# A helical minibinder on the face of a rubrerythrin domain

The surface this binder covers is a stretch of neighbouring helices, with methionine and phenylalanine side chains along the middle and charged and polar groups around the rim. It belongs to a rubrerythrin diiron-binding domain-containing protein from Spirochaetota. The binder has 63 residues and lays two helices across it.

Target sequence: MDIFEIAIQMEKEGAVFYYDLADKAPTKGFKTIFKMLAEDEEKHQEVFTKLKNKSESVMVPTKVADKAMSIIRGFKKEDFEKEKAQMQVYERALNVEKMSIEFYEAQMGNLETEEMRKNVEEILNEEKRHYSMLEELIKMLSRPESWVENAEFGVREDY

Starting binder: NKEEYIKKYDRLIEIFSFLLKEIVKIIEDGDDDDDDEEDLEIALKLLLETFRETRQVVVRMLQ

Structures and outcomes here are computed, not measured, with each verdict resting on how a predicted interface scores. Every step makes replacements in the working design, the best binder so far, and they carry forward only if the variant outscores it.

## The rim and the helix ends

What happens with V24I+E41L? Binder V24 grazes target A106, and binder E41 rests against target M1. The variant scores far below the working design. The prediction cannot place it reliably, and the modest original contacts do not explain so large a drop.

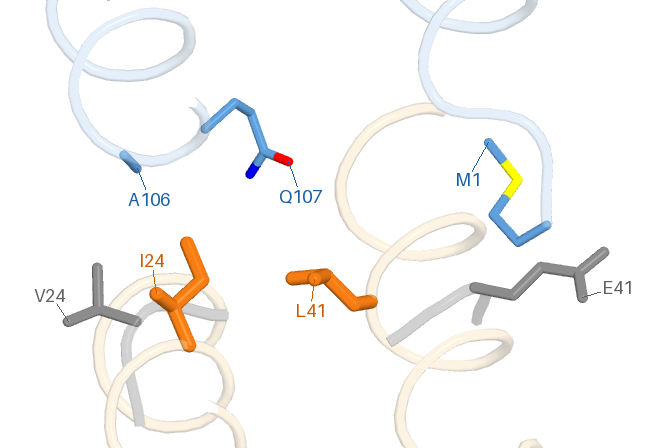
V24I+E41L laid onto the earlier pose near target M1, A106 and Q107, with old side chains gray, new ones orange and target residues blue. Only one of the repeated predictions is pictured each time, with dashes for its possible hydrogen bonds; the discussion ignores those that don't recur across predictions.

How does Y9Q+L20Y+V58M+L62E fare? Binder Y9 hydrogen-bonds to target N95, L20 meets target E102, V58 sits among target F17, R92 and A93, and L62 among target L21, K24, Q86 and V89. This is a much poorer predicted binder, with no dependable placement. Putting a charge beside the target's leucine and valine may be one cost.

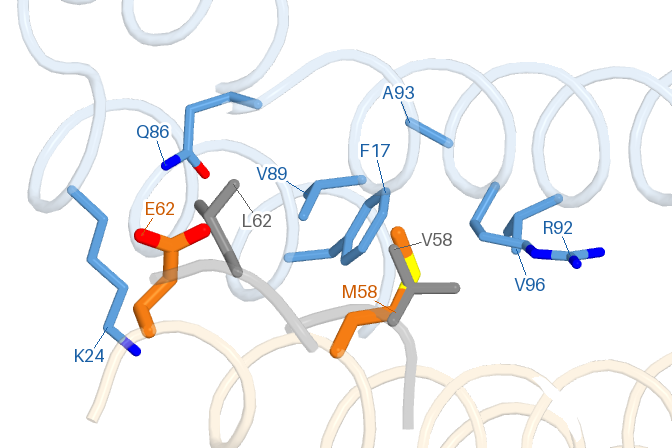
V58M and L62E near target F17, K24, V89 and R92.

## Beside the target's first helix

What does I23V+L48F do? Binder I23 brushes target Q107, while L48 lies against target Q9 and M10. Predicted binding is essentially unchanged. The new ring also reaches target I6, but binder L44 loses that contact, so the two may simply trade roles.

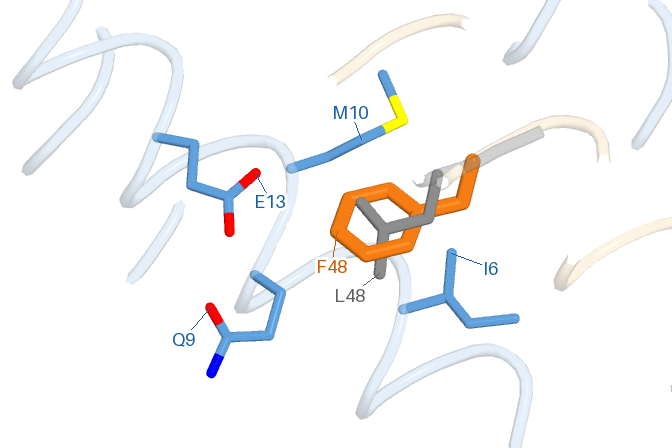
L48F with target I6, Q9, M10 and E13.

And F16V+I23M+L44F+Q63E? In the binder, F16 touches target M99, I23 skims target Q107, L44 covers target I6 and F103, and Q63 makes a backbone hydrogen bond with target Q86. The variant scores about level. Binder M23 reaches target F103, F44 adds target Q107, and E63 forms a salt bridge with target K24. Lost contacts between binder I13 and T54 and target M99 may offset these gains.

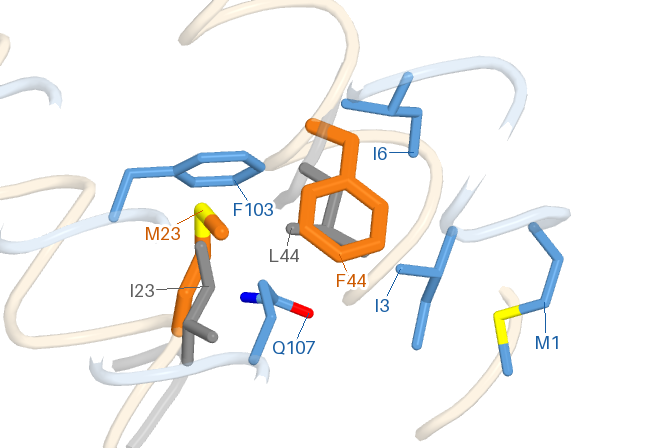
L44F and I23M near target I6, F103 and Q107.

## Around target F17 and M10

What comes of V58A+V59N? Both binder valines touch target F17, and V59 also meets target D20 and hydrogen-bonds through its backbone to target K24. The pair is predicted to impair binding severely. No trustworthy complex emerges, plausibly because a smaller side chain and a polar one strip nonpolar cover from the target's ring.

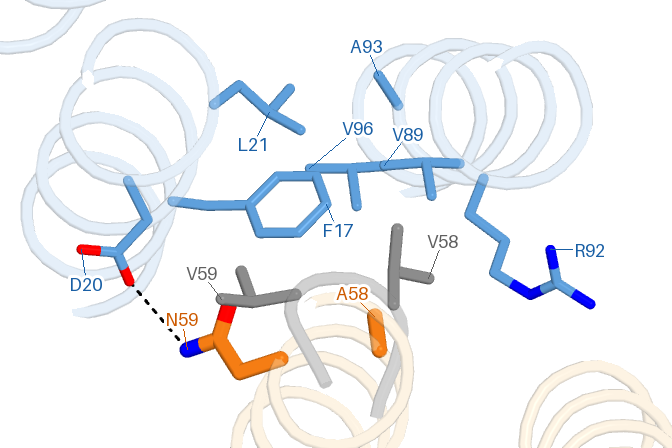
V58A+V59N near target F17, D20, R92 and A93.

Where does I6D+L48Y+V58W+L62D lead? Binder I6 leans on target R92, L48 on target Q9 and M10, V58 on the target's F17 patch, and L62 on target L21 and V89. The variant underperforms badly in silico, and its position is uncertain. Two new charges and two bulky rings arrive together, so no single cause stands out.

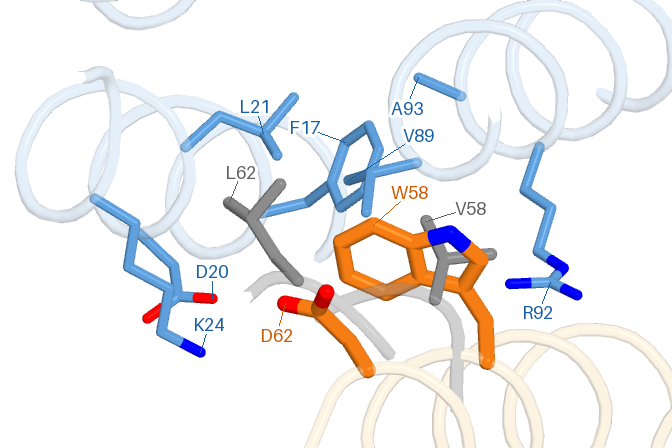
V58W and L62D near target F17, L21, K24 and V89.

What about I23L+E41Y+L48W+F51D? Binder I23 is at the fringe by target Q107, E41 meets target M1, L48 borders target M10, and F51 nestles among target M10, M99 and S100. Predicted binding is far weaker, with no reliable arrangement of the chains. Aspartate at 51 is a natural suspect, since burying a charge between methionines is costly, but it is not tested alone.

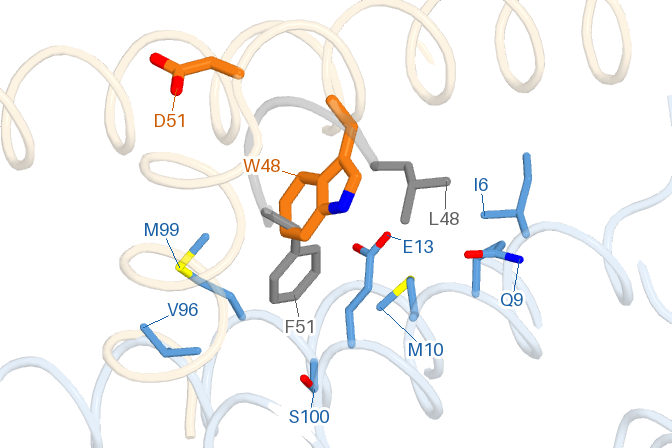
L48W and F51D laid onto the earlier pose near target Q9, M10, M99 and S100.

What follows from E41M+R55W? Binder E41 touches target M1, while R55 hydrogen-bonds to the backbone of target M10 and runs past target E13, F17 and V96. The result scores far below the working design. Binder M41 adds target I6, but W55 now meets target F17, L21 and V89 in a shifted pose, and binder F51 loses target M10. The rigid tryptophan may not fit where a flexible arginine does.

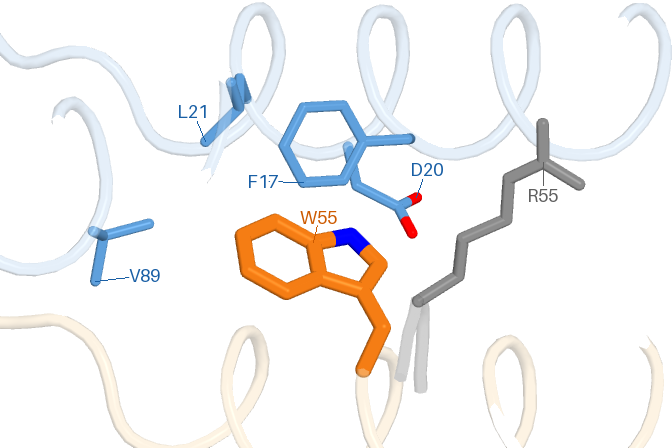
R55W near target F17, D20, L21 and V89, with the old binder laid onto the new pose.

## The target's E102 to N110 edge and the flank opposite

How does S17Y+I27Q compare? Binder S17 has no consistent partner, and I27 only skims target A106 and Q107. The variant is predicted to bind more tightly and becomes the working design. Binder Y17 lies against target M99 and E102, hydrogen-bonding to the latter, while Q27 hydrogen-bonds to target Q107 and N110. Binder L20 also gains target F103. Polar tips seem to suit this polar edge, though the credit cannot be divided.

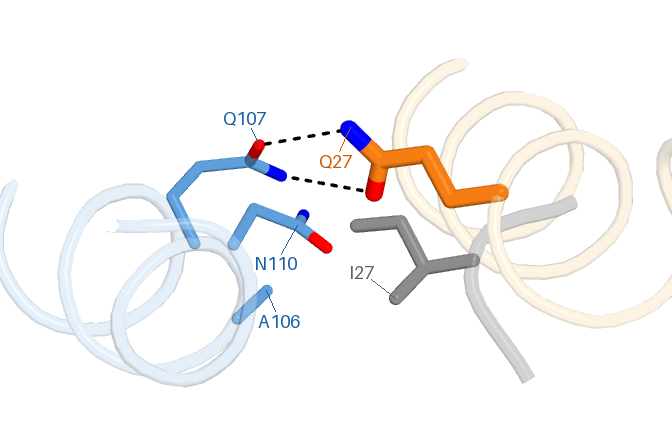
I27Q with target A106, Q107 and N110.

What is the effect of I6M+L44M? Binder I6 contacts target R92, and binder L44 contacts target I6 and F103. The two designs score about the same. Each methionine keeps its predecessor's partners, suggesting that these positions accept more than one nonpolar shape.

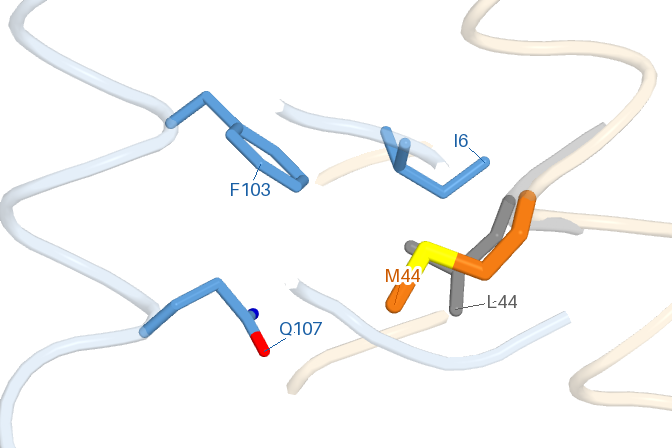
L44M with target I6, F103 and Q107.

And Q27L+L48R? Binder Q27 hydrogen-bonds to target Q107 and N110, while L48 now touches target I6, Q9 and M10. This is neither a better nor a poorer predicted binder. Binder L27 merely rests against target N110, whereas R48 hydrogen-bonds to target Q9 and forms a salt bridge with target E13. Polar bonds gained on one side may balance those lost on the other.

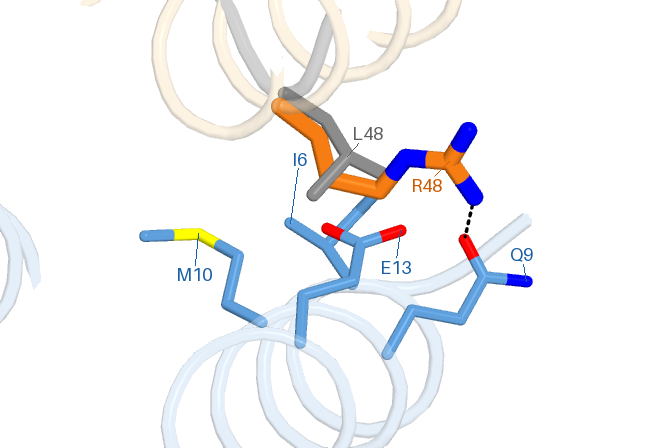
L48R with target I6, Q9, M10 and E13.

What does Y17L+R55Q bring? Binder Y17 meets target M99 and E102, and R55 touches target F17 and V96 while bonding to the target's M10 backbone. Predicted binding holds steady. Binder L17 hardly reaches target E102, and Q55 lies along target E13, F17 and V96 without the backbone bond. Neither old hydrogen bond appears indispensable.

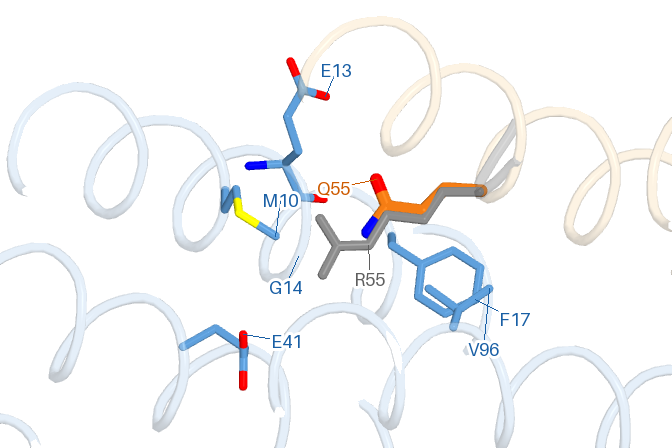
R55Q near target M10, E13, F17 and V96.

## Across target R92 and M99

How does Y9D+Y17V+V24F+L48V turn out? Binder Y9 hydrogen-bonds to target N95 and the R92 backbone, Y17 bonds to target E102, V24 grazes target A106, and L48 spans target I6, Q9 and M10. The variant is predicted to bind much more weakly. Binder D9 gains a salt bridge with target R92, but V17 scarcely reaches the target, F24 finds no regular partner, and V48 loses target M10. The new charge pair probably cannot repay the lost packing.

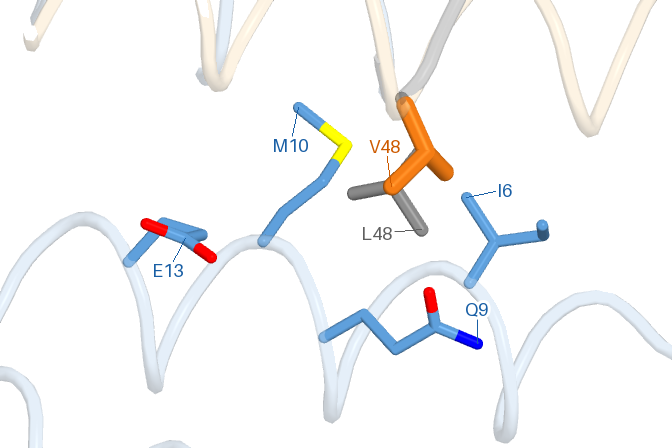
L48V with target I6, Q9, M10 and E13.

What happens with I13H+I23T+L44M+V58F? Binder I13 touches target M99, I23 brushes target Q107, L44 covers target I6 and F103, and V58 fits against target F17, R92 and A93. The combination underperforms heavily in silico. Binder H13 adds target N95, while F58 exchanges target A93 for L21 and V89. Binder Y9 and Y17 lose their hydrogen bonds to target N95 and E102, so the larger side chains may disturb the binder's seating.

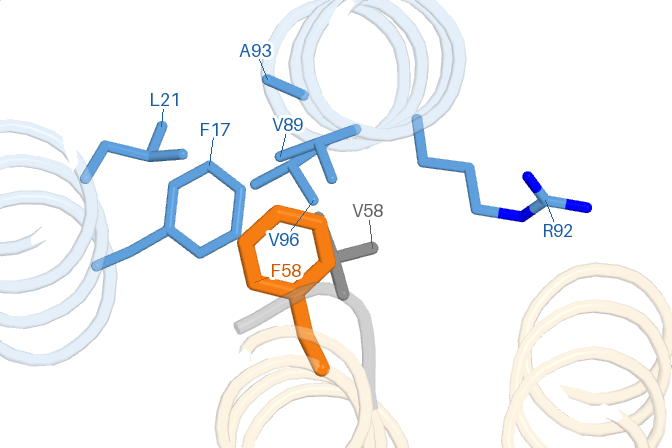
V58F near target F17, L21, V89, R92 and A93.

What about Y9W+L47W+R55S+V58E? Binder Y9 engages target R92 and N95, L47 touches target F103, and R55 and V58 share target F17. This variant scores far lower. The pose moves, with binder W9 against target R92 and V96, and W47 against target M10 and M99. Binder S55 only grazes target F17 and E58 leaves it, so uncovering that ring is one plausible cost.

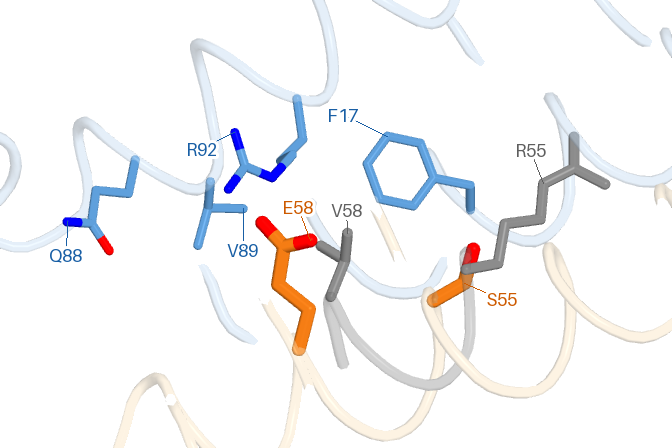
V58E and R55S near target F17, Q88, V89 and R92, with the old binder laid onto the new pose.

## The binder's tail and the central face

Where does I13V+D33S+R55Q+L62M land? Binder I13 meets target M99, D33 sits in a loop without a lasting contact, R55 lies by target M10, F17 and V96, and L62 touches target L21, K24, Q86 and V89. The set is predicted to improve binding, and all four replacements enter the working design. Binder V13 keeps target M99, S33 remains free, Q55 adds target E13, and M62 extends to target Y90. Methionine's reach may help, but no variant isolates it.

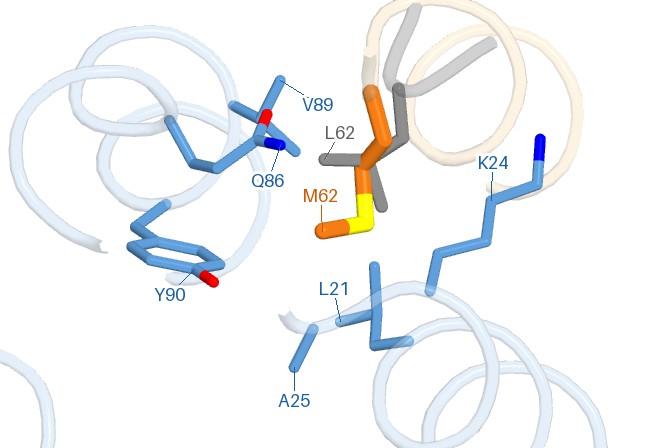
L62M near target L21, K24, Q86, V89 and Y90.

How does F16L+Y17A+L44F+Q63Y do? Binder F16 and Y17 share target M99, Y17 bonds to target E102, L44 meets target I6 and F103, and Q63 bonds to target Q86. It performs about equally in silico. Binder L16 and F44 keep their partners, A17 makes only slight contact, and Y63 adds packing against target A85 and Q86. Small gains, including binder L20 reaching target M99, may compensate for the missing tyrosine at 17.

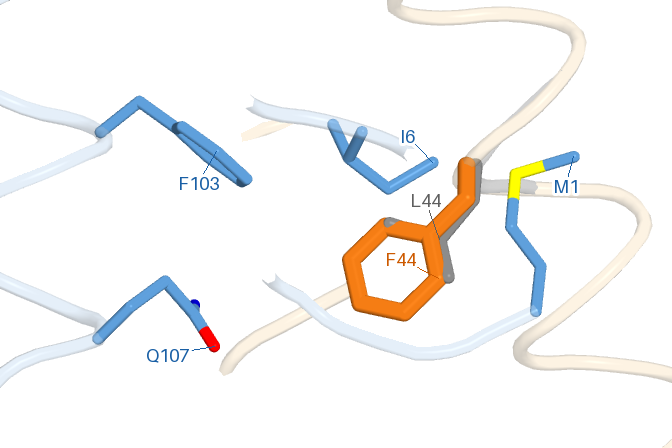
L44F with target M1, I6, F103 and Q107.

## What this surface wants

The best design carries I13V+S17Y+I27Q+D33S+R55Q+L62M. It scores far above the starting binder, and its interface is predicted with confidence.

Final binder: NKEEYIKKYDRLVEIFYFLLKEIVKIQEDGDDSDDDEEDLEIALKLLLETFRETQQVVVRMMQ

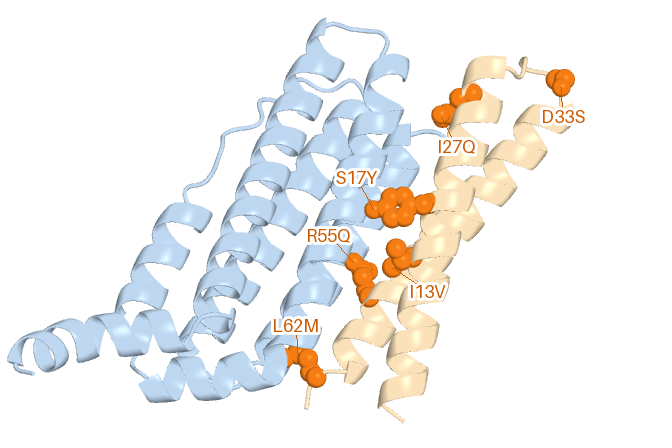
The final complex, with the target pale blue, the binder pale orange and side chains that differ from the start as orange spheres.

The predictions favor a nonpolar centre, with binder F51 between target M10 and M99, aliphatic residues at binder 13, 20 and 47 along target M99 and F103, and valines at binder 58 and 59 against target F17. They also favor leucine or methionine at binder 62, and slender arginine or glutamine at 55.

At the rim, the favored design uses binder Y9, Y17 and Q27 to hydrogen-bond with target N95, E102, Q107 and N110, although 17 and 27 can change in some combinations. Binder 44 accepts leucine, methionine or phenylalanine, and 48 accepts leucine, phenylalanine or arginine.

The predictions argue against acidic residues at binder 51 or 62, tryptophan or serine at 55, and replacing Y9 or V58. Each of these comes only alongside other replacements, so they are patterns to be wary of, with no individual penalty established.